Researcher: The target is ORF_009L from Scale drop disease virus: MDKSDMLLIFSTYLLKEYPPQFIKRMIIEGYVDQLSKSDIVDCVVTMMKQPNTSVFVFEKLKLLQLYLSPEDYVYLFVRDFNATYEQLVELGVEKHMHVLFAASKNNRKDLLAHFSPETVNEVAIPN

The starting nanobody, numbered sequentially along its chain, is: DVQLQASGGGSVQAGGSLRLSCVASQNTLRRQRMGWYRQVPGSQRERVALINGDRTVYAGSVEGRFTISRDNAKNSIYLQMNNLKPEDSAVYYCRAGKGRTYWGQGTQVTVSS

The two are predicted to dock like this:
Amino acid sequence: MDKSDMLLIFSTYLLKEYPPQFIKRMIIEGYVDQLSKSDIVDCVVTMMKQPNTSVFVFEKLKLLQLYLSPEDYVYLFVRDFNATYEQLVELGVEKHMHVLFAASKNNRKDLLAHFSPETVNEVAIPN
Amino acid sequence: DVQLQASGGGSVQAGGSLRLSCVASQNTLRRQRMGWYRQVPGSQRERVALINGDRTVYAGSVEGRFTISRDNAKNSIYLQMNNLKPEDSAVYYCRAGKGRTYWGQGTQVTVSS
């Protein structure tokens, strides 16, 4: 199975219809290792645009921590920011300044409540 | 470059437990994806458990029974194997990184019924 086929299957298993065990199986079988980080990120961006919040989306993101860094998750969340504070904590990015900037830009008062008013005021200025 | 040594294998009756250790020669484990693999004669090595940072993934056949962990201070990863079954009998290997293979010496696990 070539990389093109692996990418298609990986993209398919990221869809909301597929529970996370399909991605887990690909990870265990070594197929995800054949994908570049940029391929994985592009597929995840597409997954995060699915029209509803599926419990599977977050579980798939947690599995992909085997391949993605906190900076990759920051990139994803500043583009399509719909995570809860608890989810950001579980991914280890809740205190990242760019996540805070995105929360400020999108008026996410639920997220901003976890920071001091001084810190929130600092990120209201574009960087 | 990084040498990995797997140890802790042995013979045990079904239902028993073993703990495997894998020690790296250098201090690079902290940022690498690490894993345990096993192989029975005539088969390819199969992945058993993976760890990167705090995130772990297990093969379905061992989930709930095996636990991978790491101790960065000792440059080591571990595999706690509980409720062992005869089908878990294999030579177990540890691996680091995604590029070149840093296979350690295998350690034999034998589970008798």

Modeller: All structures and outcomes here are computed predictions, unconfirmed by experiment.

Researcher: Summarise what the nanobody swaps Asn52Tyr and Tyr58Lys do to binding.

Modeller: Predicted binding is reduced. In the binder's CDR2 loop, Asn52 rests against target Leu66 and hydrogen-bonds to its backbone, while Tyr58 grazes target Lys24 and Ile28. The variant has no reliable pose, so its contacts are unknown, but a bulky ring may not fit at 52.

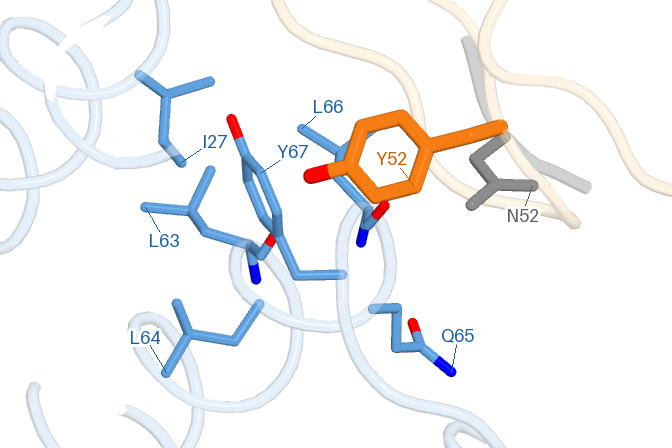
Asn52Tyr overlaid on the earlier pose, with the old side chain gray, the new one orange and target residues, including Leu66 and Tyr67, blue. These views use one predicted model apiece and draw its polar contacts as dashes; some don't hold up in repeat predictions, and the text doesn't count them.

Researcher: How do Leu50Lys and Arg55Val affect recognition of the target?

Modeller: Predicted recognition suffers. Binder Leu50 brushes target Ile27 and Leu66, and binder Arg55 hydrogen-bonds to target Gln65 and the Lys62 backbone. The variant cannot be placed confidently; a charge at 50 may sit poorly beside those hydrophobic residues.

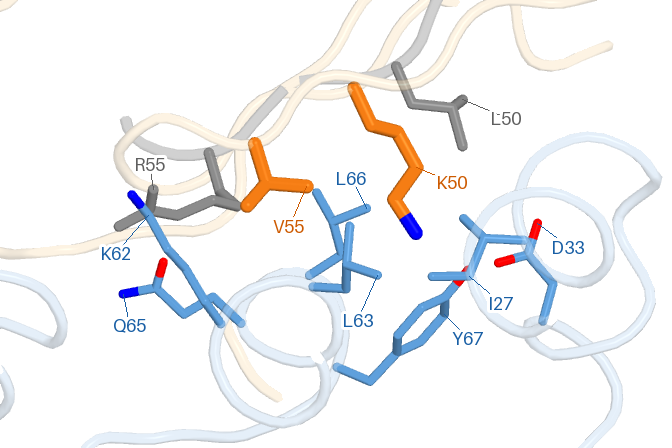
Leu50Lys and Arg55Val with target Ile27, Lys62, Gln65 and Leu66.

Researcher: Relative to the parent sequence, is Asn52Val with Val57Tyr tighter or looser?

Modeller: Looser, in the prediction, with no dependable pose. Valine at 52 cannot make asparagine's side-chain hydrogen bond, and tyrosine may crowd the spot where binder Val57 meets target Lys24, Ile28 and Leu66. Either could be responsible.

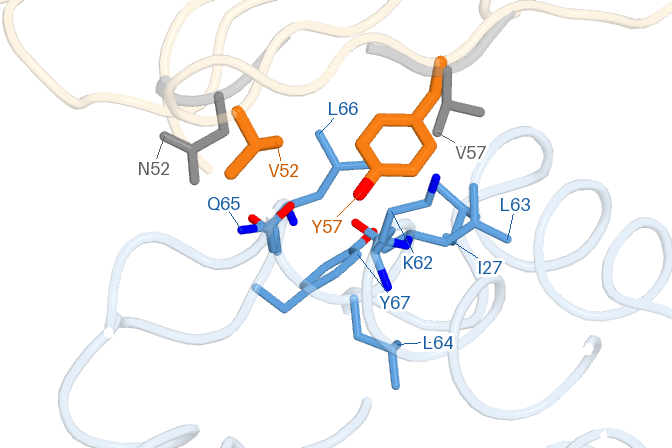
Asn52Val and Val57Tyr overlaid on the earlier pose, with target Ile27, Leu63 and Leu66.

Researcher: What is the binding consequence of Gly97Gln?

Modeller: Modelled binding is reduced, and the pose becomes uncertain. Gly97, in the binder's CDR3, has no steady target contact, so contacts do not explain this.

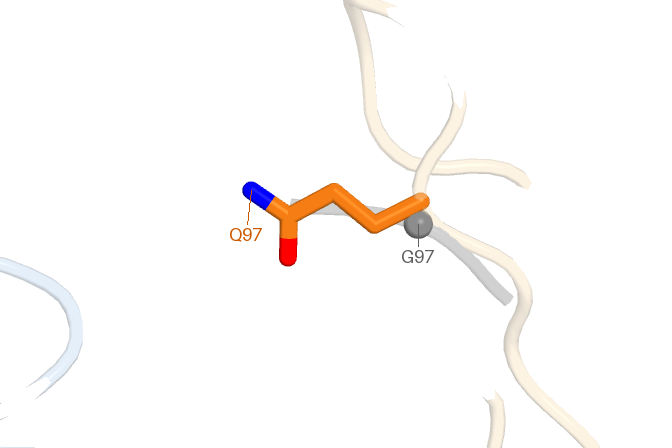
Gly97Gln, with no target residue close enough to draw.

Researcher: Help me understand how Arg33Ile affects recognition.

Modeller: Recognition is predicted to suffer. Arg33, in the binder's CDR1, forms a salt bridge with target Asp33, hydrogen-bonds to the Leu66 backbone and leans on Tyr67. Isoleucine can supply neither polar interaction, which may be why no clear pose emerges.

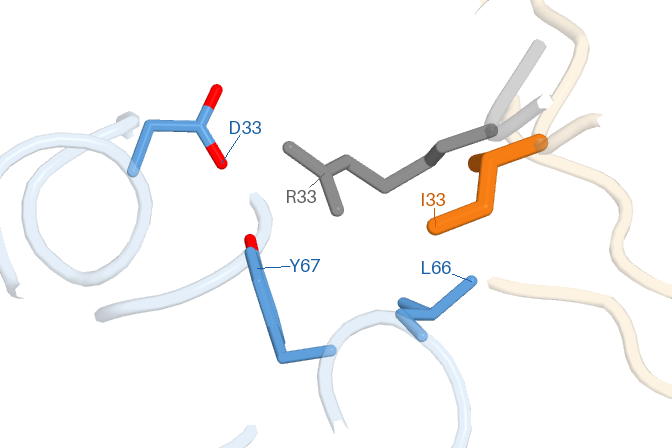
Arg33Ile with target Asp33, Leu66 and Tyr67.

Researcher: Is Asn52Gln with Ala59Leu tighter or looser?

Modeller: Looser, as modelled, and without a settled pose. Glutamine keeps the amide but may overshoot the backbone of target Leu66. Leucine adds bulk where the binder's CDR2 Ala59 skims target Ile28. Their effects cannot be separated.

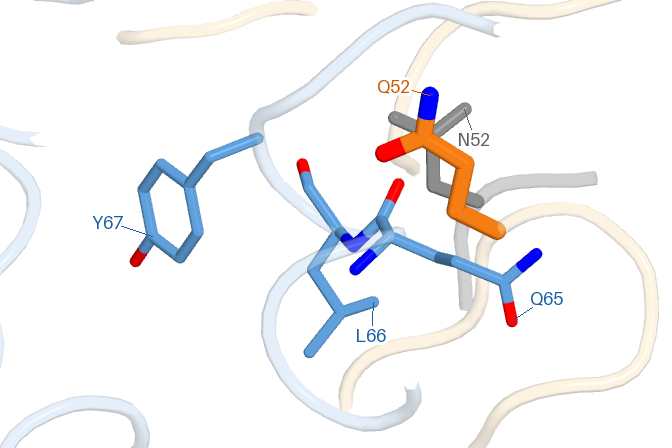
Asn52Gln with target Gln65, Leu66 and Tyr67.

Researcher: Summarise the effect of Arg55Val with Tyr58Asn.

Modeller: Predicted binding is enhanced, and this becomes the parent sequence. Binder Val55 gives up arginine's hydrogen bonds and nestles against target Leu63, Gln65 and Leu66, plausibly relieving repulsion from the positive target Lys62. Binder Asn58 only grazes target Ile28, and binder Glu63 loses its salt bridge to target Lys24. Arg55Val fares worse when paired with Leu50Lys, so its partner matters, and neither swap here earns sole credit.

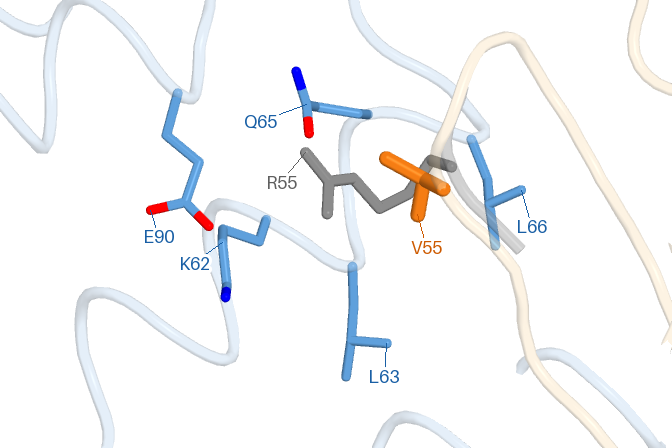
Arg55Val with target Lys62, Leu63, Gln65 and Leu66.

Researcher: What happens to recognition with Ile51Tyr and Asn52Met?

Modeller: Predicted recognition suffers greatly. In the parent sequence, CDR2 Ile51 just reaches target Leu66, and binder Asn52 lies against it, now without the hydrogen bond. Two larger side chains may distort this stretch, though there is no trustworthy pose to show it.

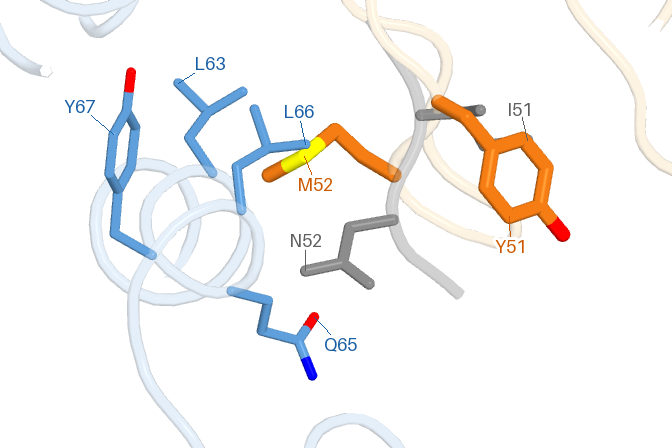
Ile51Tyr and Asn52Met overlaid on the earlier pose, with target Leu63 and Leu66.

Researcher: Is Asn52Ile alone tighter or looser?

Modeller: Far looser, by prediction, with no reliable placement. Hydrophobicity alone seems insufficient beside target Leu66; the site probably suits a small amide better than a branched hydrocarbon.

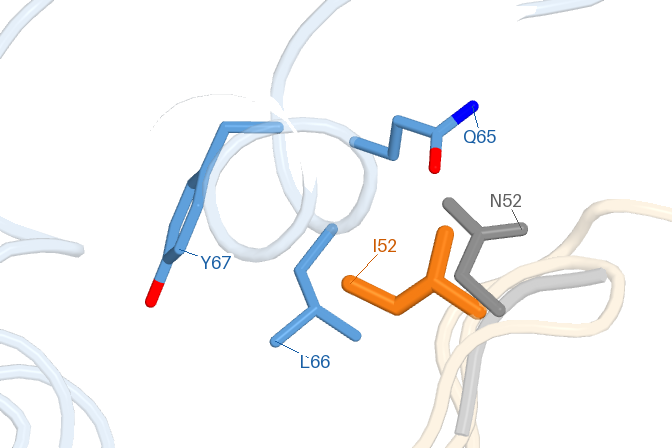
Asn52Ile overlaid on the earlier pose, with target Gln65, Leu66 and Tyr67.

Researcher: What do Arg33Glu and Leu50Tyr do to binding?

Modeller: Computed binding is sharply reduced, and the pose is unresolved. Glutamate would put a negative charge by target Asp33, replacing attraction with repulsion. Tyrosine at 50 may also crowd target Ile27 and Leu66.

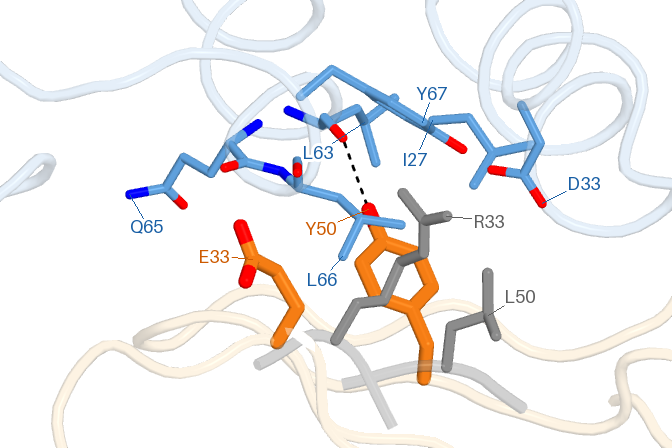
Arg33Glu and Leu50Tyr with target Ile27, Asp33 and Leu66.

Researcher: How does recognition respond to Arg33Tyr with Ala59Glu?

Modeller: It suffers badly in the prediction, leaving no credible pose. Tyrosine cannot keep the salt bridge to target Asp33, and glutamate brings charge toward the nonpolar target Ile28. Both could contribute.

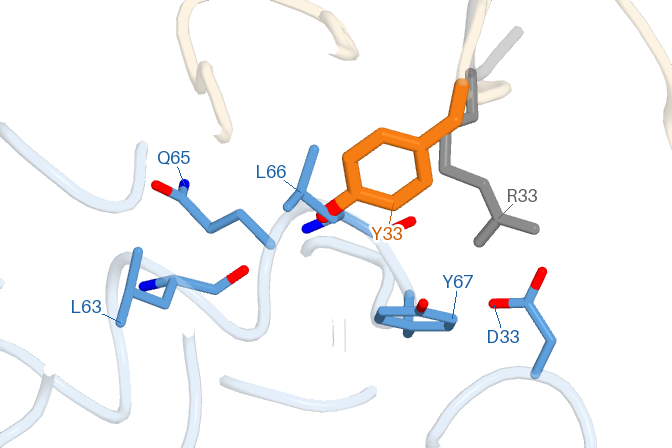
Arg33Tyr overlaid on the earlier pose, with target Asp33, Leu66 and Tyr67.

Researcher: Is Ala59Lys tighter or looser than the parent sequence?

Modeller: It is predicted to be far looser. Alanine makes only glancing contact with target Ile28, yet lysine leaves the binder's placement uncertain. Its length, its charge or both may be unwelcome there.

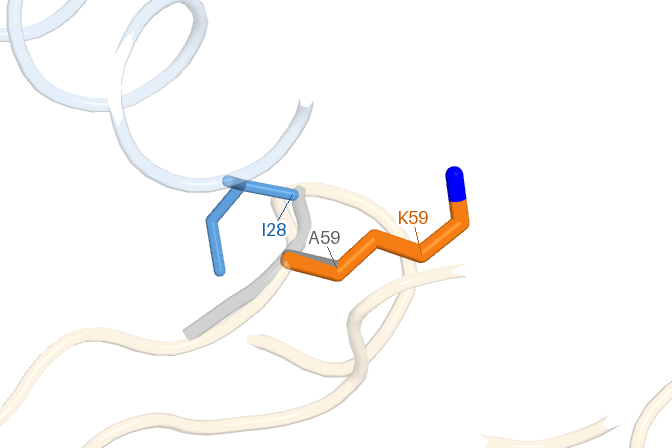
Ala59Lys overlaid on the earlier pose, with target Ile28.

Researcher: Summarise the consequence of Arg33Gly.

Modeller: Expected binding is greatly reduced, with no firm pose. Glycine removes the side chain that engages target Asp33, Leu66 and Tyr67, suggesting that this arginine is an anchor.

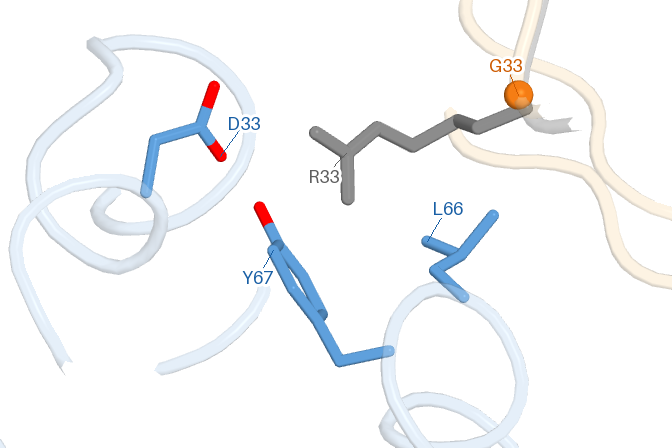
Arg33Gly overlaid on the earlier pose, with target Asp33, Leu66 and Tyr67.

Researcher: I wonder how Val55Ala affects recognition.

Modeller: Predicted recognition improves, and the swap joins the parent sequence. Alanine stays against target Gln65 and Leu66 but lets go of Leu63, while binder Ala59 now rests on target Ile28. A smaller side chain may let the loop settle more snugly.

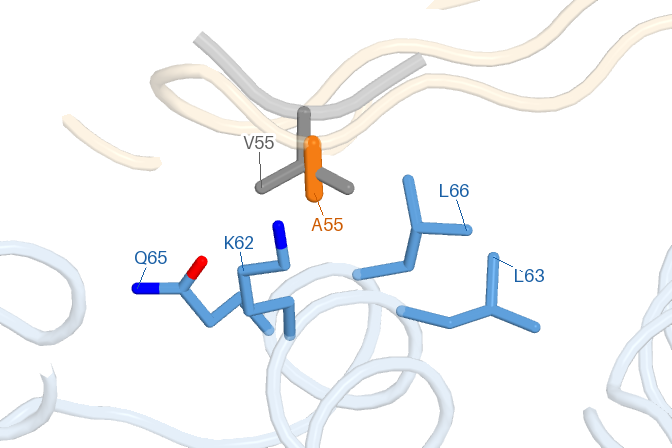
Val55Ala with target Lys62, Leu63, Gln65 and Leu66.

Researcher: Is Ile51Leu with Ala55Arg tighter or looser?

Modeller: Far looser, as computed, and the new contacts are unknown. Arginine replaces alanine's compact fit on target Gln65 and Leu66 and may revive repulsion from Lys62. However, the starting design accommodates that arginine, so reshaping binder position 51 could also matter.

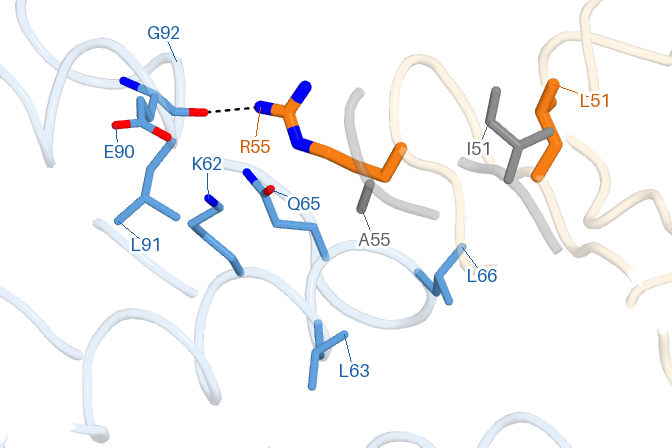
Ile51Leu and Ala55Arg with target Lys62, Gln65 and Leu66.

Researcher: What is the binding consequence of Arg31Lys with Asn58Tyr?

Modeller: Predicted binding is reduced. Binder position 31, in CDR1, has no steady contact either way, and 58 still just brushes target Ile28. Elsewhere, binder Arg33 and Asn52 lose their hydrogen bonds to the target Leu66 backbone, and binder Ala59 loses its packing on target Ile28. Those losses apparently outweigh the gains: binder Arg33 hydrogen-bonds to target Tyr67, binder Val57 reaches target Ile27, and binder Glu63 regains its salt bridge to target Lys24.

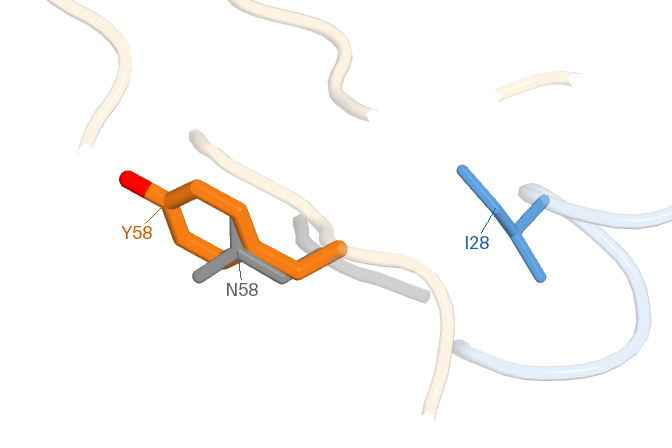
Asn58Tyr with target Ile28.

Researcher: What does Val57Leu do to recognition?

Modeller: Modelled recognition looks essentially the same, so the parent sequence stays. Leucine keeps valine's contacts with target Lys24, Ile28, Leu63 and Leu66 and adds Ile27. This largely hydrophobic patch seems to accept the extra carbon without rewarding it.

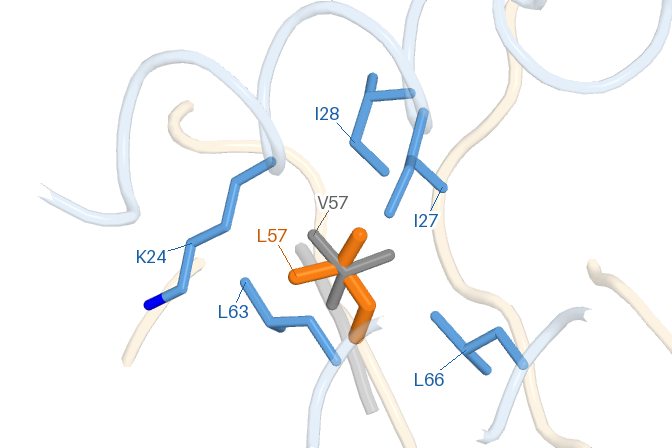
Val57Leu with target Lys24, Ile27, Ile28, Leu63 and Leu66.

Researcher: On the current parent sequence, is Gly97Gln tighter or looser?

Modeller: Neither; predicted affinity about matches, and the swap is not kept. Neither residue contacts the target steadily. The same swap hurts the starting design, so its effect appears to depend on the surrounding sequence.

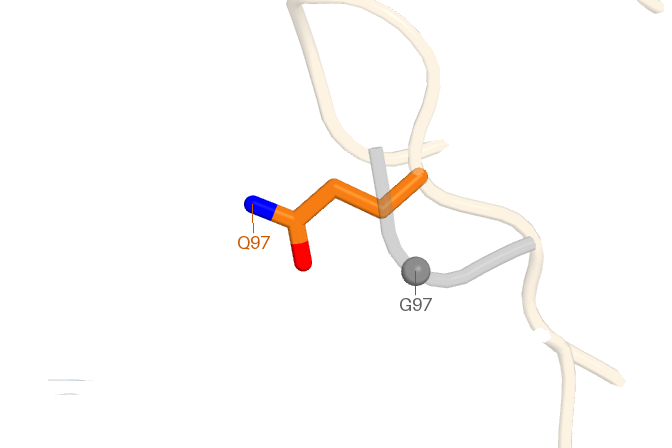
Gly97Gln, with no target residue near enough to show.

Researcher: Summarise the effect of Asp54Asn with Val57Leu.

Modeller: Predicted binding is enhanced, and both swaps are kept. Binder Leu57 again adds target Ile27 to its contacts. Since Val57Leu alone changes little, Asp54Asn appears to make the difference, by itself or together with leucine. Contacts do not show why, as this CDR2 position has no steady target partner before or after.

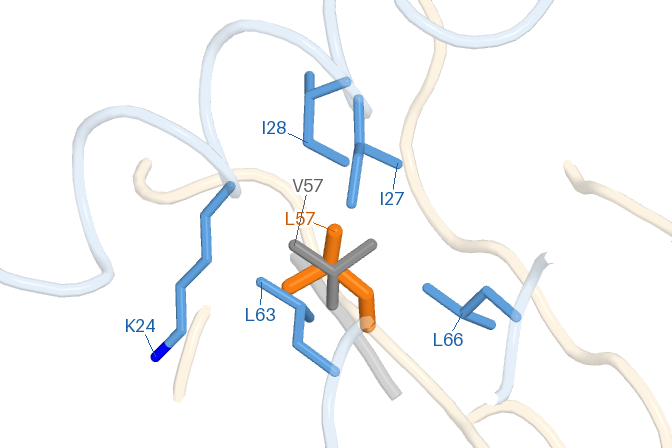
Val57Leu with target Lys24, Ile27, Ile28, Leu63 and Leu66.

Researcher: Which design is best overall?

Modeller: The one carrying Asp54Asn, Arg55Ala, Val57Leu and Tyr58Asn. It is predicted to bind far better than the start, with moderate confidence in its interface: DVQLQASGGGSVQAGGSLRLSCVASQNTLRRQRMGWYRQVPGSQRERVALINGNATLNAGSVEGRFTISRDNAKNSIYLQMNNLKPEDSAVYYCRAGKGRTYWGQGTQVTVSS

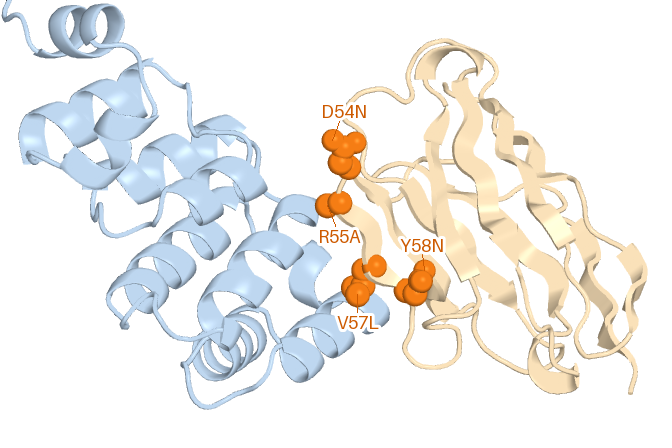
The final complex, with the target pale blue, the binder pale orange and side chains that differ from the start as orange spheres.

Researcher: What does this target want from a binder?

Modeller: The predictions favor arginine at binder position 33, paired with target Asp33. Framework Arg47, never varied, shares that partner and also engages target Ile28 and the Ile27 backbone. In CDR2, they favor Asn52 for bonding to the target Leu66 backbone, small alanines at 55 and 59, and leucine or valine at 57 against the target's hydrophobic helical patch around Ile28, Leu63 and Leu66. Asparagines at binder positions 54 and 58 accompany gains, though each arrives with another swap.

They disfavor replacing the binder's Arg33 or Asn52, or putting lysine at 59. With less certainty, because the evidence comes from paired swaps, they also argue against other large residues at 59, charge or bulk at 50, changes at 51, arginine at 55 and an aromatic ring at 57.